# Pairing a helical minibinder with a Mor activator domain

A surface that mixes greasy side chains, charges and open backbone poses a chemical problem: a binder must cover the nonpolar parts without leaving polar groups buried and unpartnered. The site here, on a Mor transcription activator domain-containing protein from Martelella, spread that mixture across helices, loops, a strand and the end of the chain.

Target sequence: MEMELRAMLGDEGFMQFVEKVGGIRFYVPHDPARSADKEGLGDDILAPLSNAYPGEYIKVPLARRWRADQYRLRGLSHADIARRLGMSESGVYKLLRSAPREPKPRKPSNQMDLF

Starting minibinder, 89 residues: SLEETRRLAAQARGRIQEMFALVAEVRGYRGRGGEGDRKAIAVLKRIAQLAAEGLKEFPQNRNFQELGSFLYLAALERIRQLEERLARQ

The two are predicted to dock like this:
């Protein structure tokens, strides 16, 4: 899910999305023009989601490692990163030191019920 | 240039969005028998075409290279499955 959302929304759009609704099940409206945008996501985020997942609940990733890396590149302190992620500073330090989780090999059968 | 790089990134994003809208269309043909399977195959072929074209158009876009390759192979495997199902009627 994280890879698809990043590719679909871009880094900036994905950051805005996960900062607001990361870690929850998010209802994607069939038509964003007819649904309230309670989180203030905007059409640049909602329209692609409604085209890809109309009427579905999607499990929005926390994207902690990716967000920590992005915040670090933006120059945020470990304390600032901890506040944004809801973690301790020591947790942020450990997160940024750890090797990235090695991605699973791509396989057609590992489609996560794509079709 | 930075401007060209940003334009290519936006084009790759748009291609991804187009392919996932087609994925949603394929899902809509679930459980509709052989007619649904034939329609799903047609859309899956379009997904594979867009993925293959994008892999050539966006050679330096890592997100597209990874996700586009995955969608290409996934679409081909699903086509194979549906063609086998149709052949068993």
């Amino acid at each position: 899910m994280e890879m698809e959302l990043r590719a679909m929304l871009g880094d900036e759009g994905f950051m805005q999305f996960v900062e607001k609704v990361g870690g929850i099940r998010f209802y994607v409206p069939h038509d964003p023009a007819r649904s309230a945008d309670k989180e203030g996501l905007g059409d640049d985020i909602l329209a692609p989601l409604s085209n890809a997942y109309p009427g579905e609940y999607i499990k929005v990733p926390l994207a902690r490692r990716w967000r920590a890396d992005q915040y670090r590149l933006r120059g945020l302190s470990h304390a600032d990163i901890a506040r944004r992620l809801g973690m301790s500073e020591s947790g942020v330090y450990k997160l940024l030191r750890s090797a990235p989780r090695e991605p699973k090999p791509r396989k057609p059968s590992n489609q996560m019920d794509l079709f | 240039s930075l401007e060209e790089t940003r334009r290519l990134a936006a084009q790759a994003r748009g291609r991804i969005q187009e392919m996932f809208a087609l994925v949603a269309e394929v899902r809509g043909y679930r459980g509709r028998g052989g007619e649904g399977d034939r329609k799903a195959i047609a859309v899956l072929k379009r997904i594979a075409q867009l993925a293959a074209e994008g892999l050539k158009e966006f050679p330096q876009n890592r997100n597209f290279q990874e996700l586009g390759s995955f969608l290409y192979l996934a679409a081909l495997e699903r086509i194979r499955q549906l063609e086998e199902r149709l052949a068993r009627q």

All structures and binding outcomes below were predicted by a computer model, and none was measured. Each variant was compared with its parent, the best design up to that point.

## Helix 1 and its partners on helix 3

The change p.Arg27Tyr was predicted to be severely damaging. In the parent, Arg27 on binder helix 1 formed a salt bridge with target Glu56, hydrogen-bonded to the backbone of target Leu114 and lay against target Phe115. With tyrosine, the model found no reliable placement for the binder, perhaps because a neutral ring could not link the acidic side chain to the target's tail.

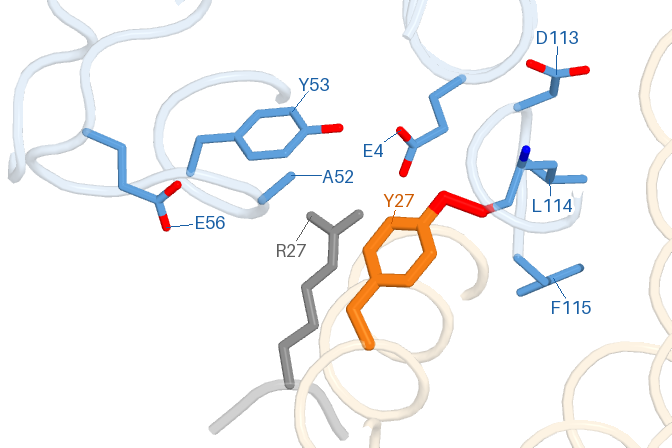
The p.Arg27Tyr change near target Glu56, Leu114 and Phe115, with the old side chain gray, the new one orange and target residues blue. Only one of the repeated predictions is pictured each time, with dashes for its possible hydrogen bonds; only those that persist from model to model count as bonds in the text.

Combining p.Ile16Leu with p.Phe20Ala left predicted binding about the same. On helix 1, Ile16 had rested on target Ala7 and Met8, and Phe20 on target Glu4, Met8 and Ala52. Their replacements only grazed target Asp11 and Ala7, respectively. The binder shifted, and its Arg27 gained hydrogen bonds to target Asn51, which may have offset the lost packing. The parent was kept.

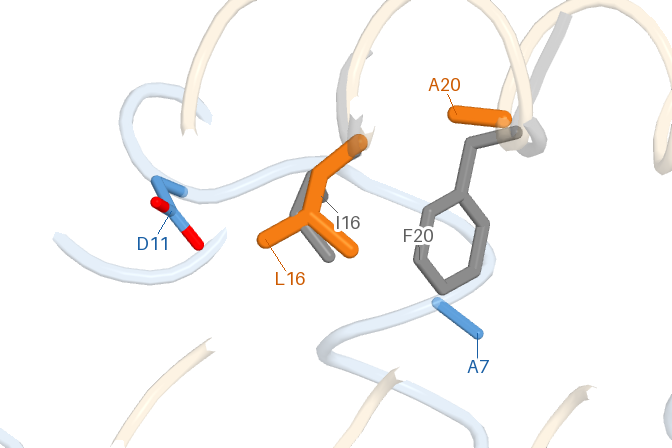
The p.Ile16Leu and p.Phe20Ala changes near target Ala7 and Asp11, with the old binder laid onto the new pose.

A variant with p.Ala24Trp and p.Leu73Trp was predicted to bind worse. Binder position 24 traded target Ala52 and Pro54 for Pro48 and Asn51, while position 73, on helix 3, traded a faint contact with target Pro108 for packing on Pro105. The binder moved, and its Ile16 and Gln17 lost interactions with target Met8. The bulky rings plausibly displaced helix 1, though neither was tested alone.

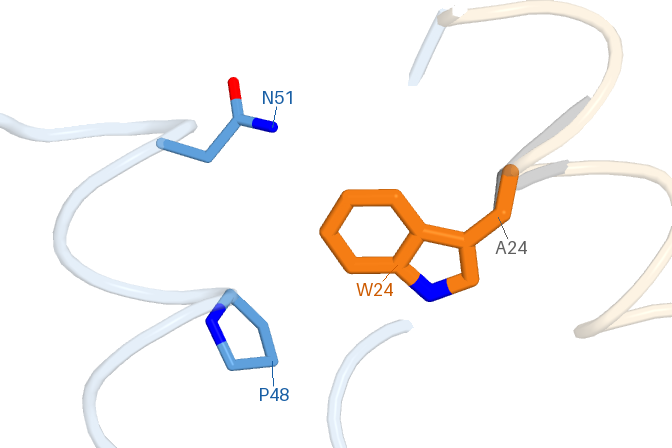
The p.Ala24Trp change beside target Pro48 and Asn51, with the old binder laid onto the new pose.

Together, p.Phe20Val and p.Phe70Asp made the design far less likely to bind, by the model. Binder Phe20 had covered target Glu4, Met8 and Ala52, and binder Phe70 had met target Arg106, Gln111 and Leu114. No dependable complex emerged. Valine suits helices poorly and aspartate is costly to bury, so either change could have been responsible.

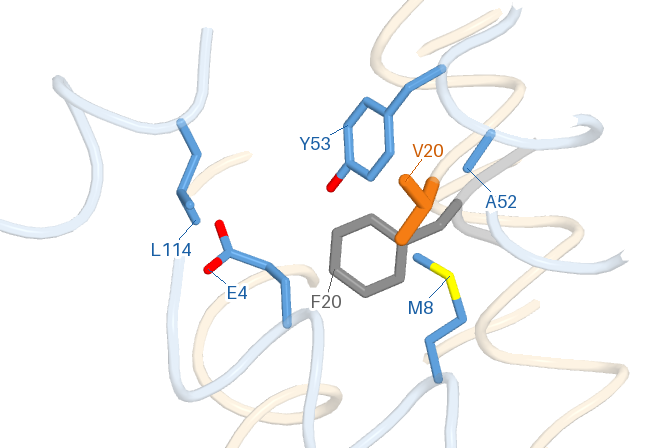
The p.Phe20Val change among target Glu4, Met8 and Ala52.

The change p.Leu73Met was predicted to be tolerated, without a gain that would replace the parent. Both side chains merely brushed target Pro108, suggesting that this flexible, nonpolar replacement had little to grip at the rim.

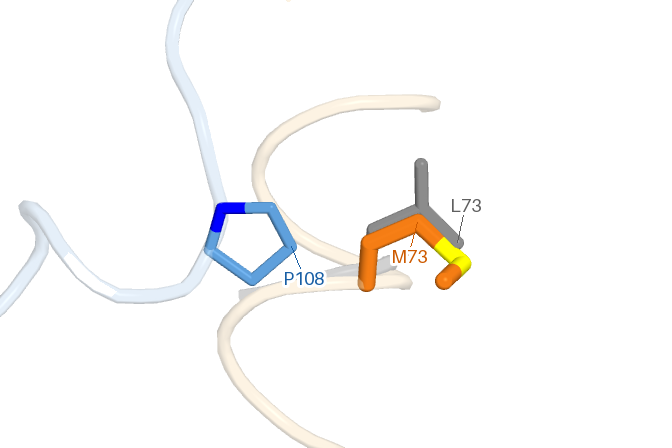
The p.Leu73Met change next to target Pro108.

## Along helix 1 and into the following loop

With p.Arg27Leu, the design was predicted to bind far worse. Leucine could offer neither the salt bridge to target Glu56 nor the hydrogen bond to the backbone of target Leu114, and the binder's placement became uncertain. Taken with the tyrosine result, this implied that nonpolar bulk could not replace arginine's charge and reach.

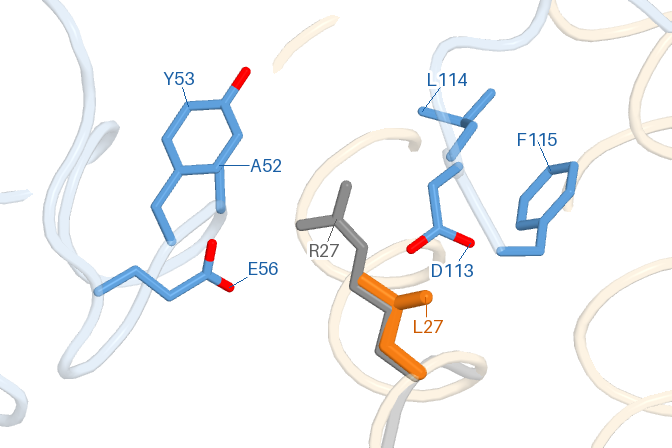
The p.Arg27Leu variant laid onto the parent's pose, near target Glu56, Leu114 and Phe115.

The pair p.Ala24Ser and p.Arg30Trp was predicted to be damaging. Binder Ala24 had sat against target Ala52 and Pro54. Arg30, in the binder's loop, had formed a salt bridge with target Asp113 and hydrogen bonds to the backbone of Asp113 and Phe115. The variant could not be placed with confidence. Losing those polar links or adding a hydroxyl at a nonpolar contact might explain the decline.

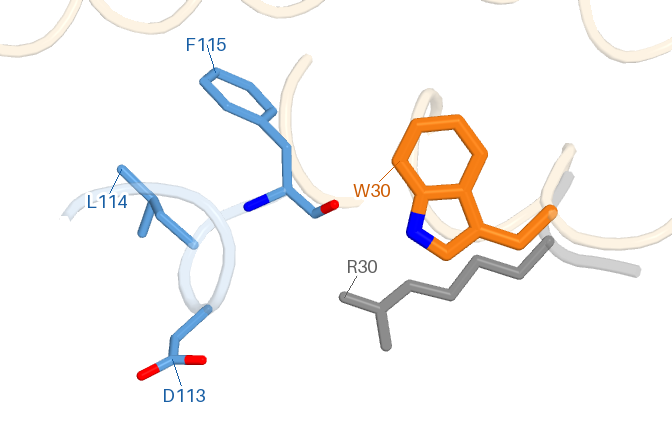
The p.Arg30Trp change beside target Asp113, Leu114 and Phe115.

A variant carrying p.Arg13Glu and p.Ala75Val was about as likely to bind as the parent, by the model, and was set aside. Binder position 13 moved from target Met8 and Leu9 to Gly10, while Val75 on helix 3 pressed against target Phe115, which alanine had hardly reached. Binder Arg13 had made no salt bridge, which may be why reversing its charge was tolerated in this pair.

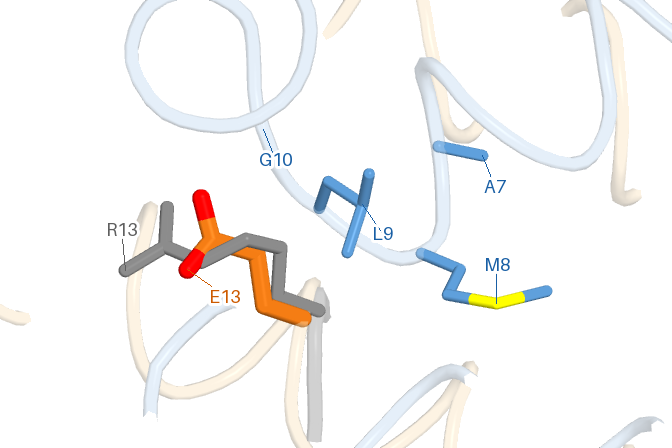
The p.Arg13Glu change near target Met8, Leu9 and Gly10.

Predicted binding fell steeply with p.Ile16Leu and p.Val23Tyr. Binder Ile16 had contacted target Ala7 and Met8, and binder Val23 had nestled against target Leu114 and Phe115. The variant yielded no trustworthy arrangement. Since Leu16 had appeared in a tolerated pair, crowding of the tail by tyrosine was the likelier cause, although it was not isolated.

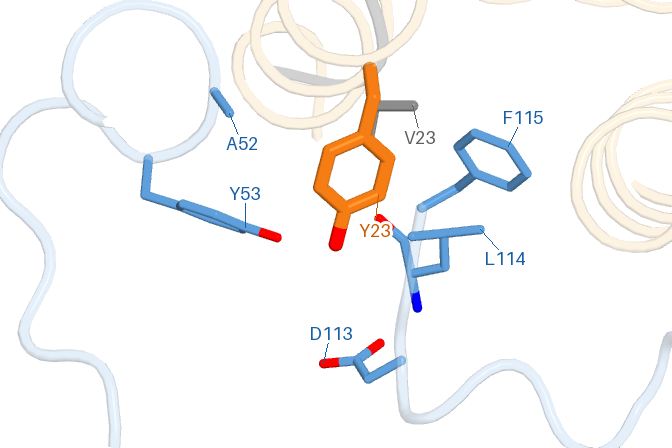
The p.Val23Tyr change near target Tyr53, Leu114 and Phe115, with the variant laid onto the parent's pose.

With p.Phe20Met, the design was predicted to bind far better, and it became the parent. Methionine retained the packing on target Glu4 and Met8 but gave up Ala52. Elsewhere, binder Asn63 gained a hydrogen bond to target Asp11 and binder Arg30 one to the backbone of target Met112, while binder Arg27 lost its bond to Leu114. A flexible, unbranched chain may have let the helices settle more comfortably than the rigid ring did, while preserving packing that alanine had lacked.

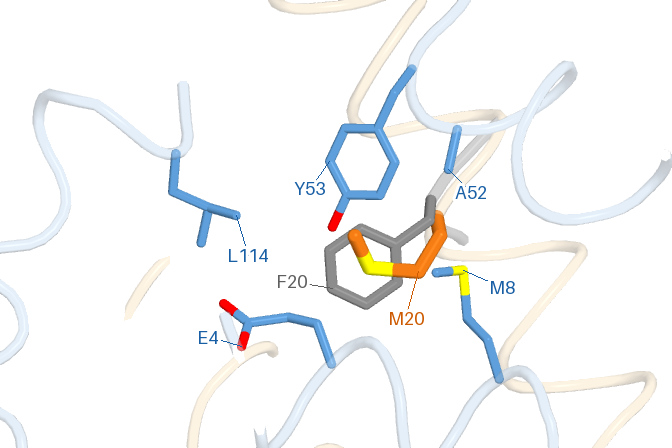
The p.Phe20Met change among target Glu4, Met8, Ala52 and Tyr53.

Adding p.Ile16Ala and p.Val23Ala was predicted to be advantageous, and both were carried forward with Met20. Binder Ala16 still met target Ala7 and Met8, while binder Ala23 kept target Phe115 but released Leu114. The binder's Arg13 gained packing on target Met8 and Leu9, and its Met20 reached target Tyr53. Smaller, helix-favoring side chains probably allowed a closer approach, but the credit could not be divided between them.

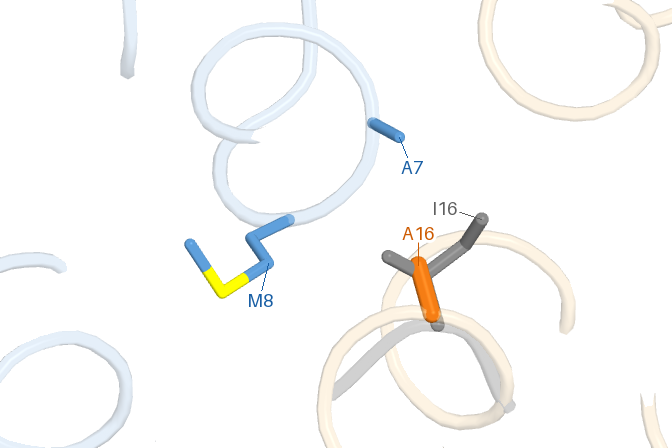
The p.Ile16Ala change facing target Ala7 and Met8.

The change p.Arg30Asn made little difference to predicted binding and was not retained. In this parent, binder Arg30 hydrogen-bonded to the backbone of target Met112 and Phe115. Asparagine kept the bond to Phe115, suggesting that a shorter, neutral donor could serve in this loop.

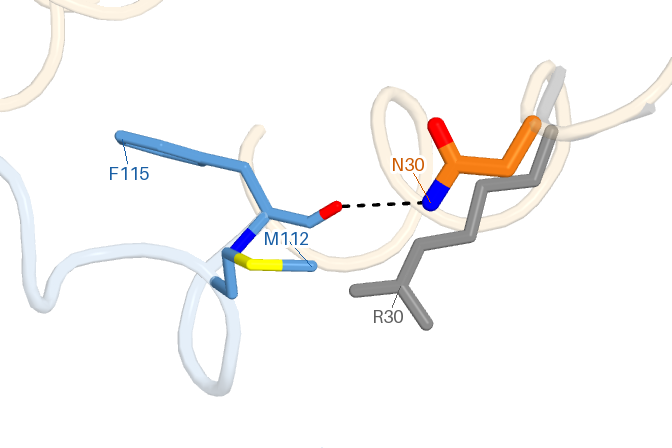
The p.Arg30Asn change near target Met112 and Phe115.

## Facing the two ends of the target chain

On helix 3, p.Leu73Met with p.Arg78Val was predicted to be tolerated, leaving the parent in place. Binder position 73 again only skimmed target Pro108. Val78 preserved arginine's packing on target Phe115 and added Met112, although binder Ala75 lost touch with Phe115. Position 78 therefore seemed to supply nonpolar surface more than charge.

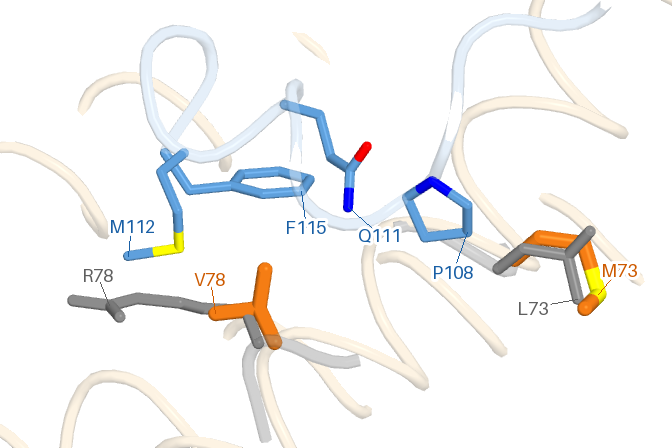
The p.Leu73Met and p.Arg78Val changes near target Pro108, Met112 and Phe115.

The variant with p.Arg62Pro and p.Asn63Asp was predicted to bind about as well as the parent, which was kept. Binder position 62 had no lasting target contact in either form. Binder Asn63 had hydrogen-bonded to target Arg6 and Asp11, whereas aspartate formed a salt bridge with Arg6 but sat near the like charge of Asp11. Binder Glu66 also lost its own bridge to Arg6, so the electrostatic gains and costs may have cancelled.

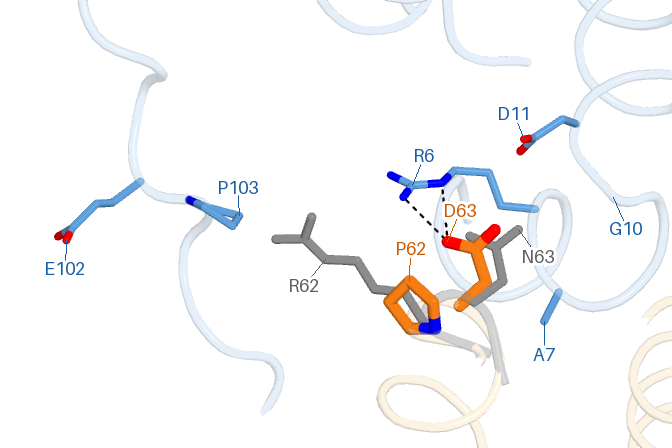
The p.Arg62Pro and p.Asn63Asp changes near target Arg6, Ala7 and Asp11.

By the model, p.Leu71Met with p.Ala75Arg made binding neither more nor less likely, and neither was carried forward. Binder Leu71 had lightly touched target Leu114 and Phe115, and binder Ala75 had leaned on Phe115. Neither replacement held a steady contact, and binder Arg27 and Arg30 lost some links to the tail. The contacts did not explain why this cost so little.

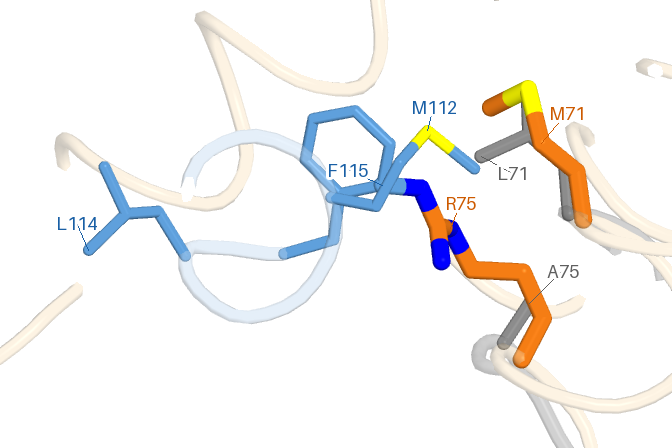
The p.Leu71Met and p.Ala75Arg changes near target Met112, Leu114 and Phe115.

Back on helix 1, p.Ala16Met was predicted to be damaging. Alanine had fitted against target Ala7 and Met8, but methionine met only Ala7. Binder Arg13 also lost target Gly10, and binder Asn63 lost its hydrogen bond to target Asp11. The longer chain may have propped this end of the interface apart.

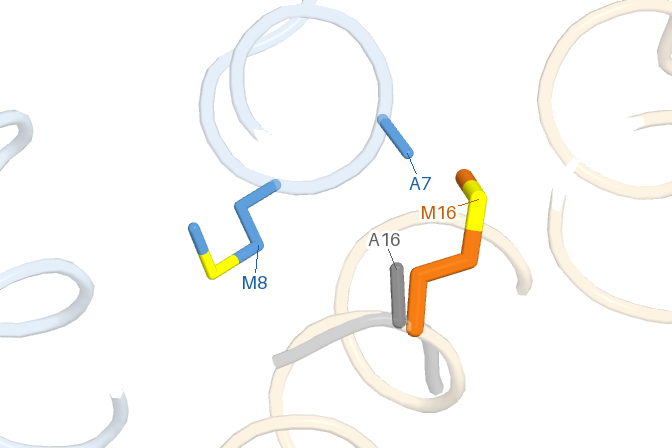
The p.Ala16Met change facing target Ala7 and Met8.

## The interface as a whole

The best design carried p.Ile16Ala, p.Phe20Met and p.Val23Ala. It was predicted to bind far better than the starting design, and its interface was modelled with confidence.

Final sequence: SLEETRRLAAQARGRAQEMMALAAEVRGYRGRGGEGDRKAIAVLKRIAQLAAEGLKEFPQNRNFQELGSFLYLAALERIRQLEERLARQ

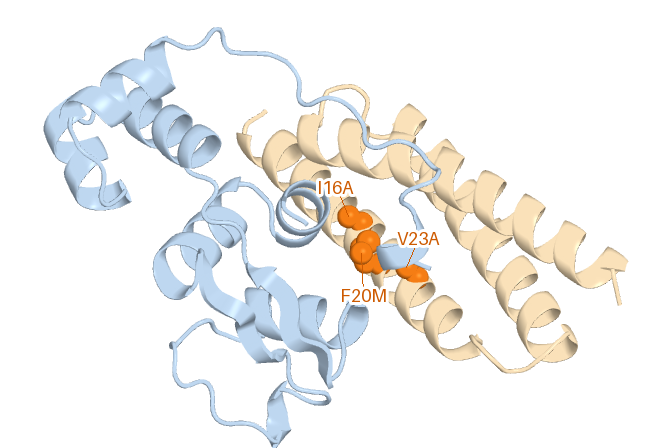
The whole final complex, with the target pale blue, the binder pale orange and the side chains that differ from the start as orange spheres.

The predictions favored a close-fitting helix 1, with a flexible methionine at binder position 20 against target Glu4, Met8 and Tyr53, flanked by alanines at 16, 23 and 24. They strongly favored keeping binder Arg27, which joined target Glu56 to the tail. Target Phe115 lay among nonpolar binder side chains, including Ala23, Val26, Leu44 and Ile47, while binder Phe70 covered target Leu114. Polar side chains suited binder position 30, facing the tail's backbone, and position 63, facing target Arg6. Positions 13, 62, 71, 75 and 78 accepted the replacements tried, and 73 accepted methionine.

The model disfavored tyrosine or leucine at binder position 27 and methionine in place of alanine at 16. Paired changes gave less certain warnings against large aromatic rings at 23, 24, 30 or 73, and against valine at 20 together with aspartate at 70.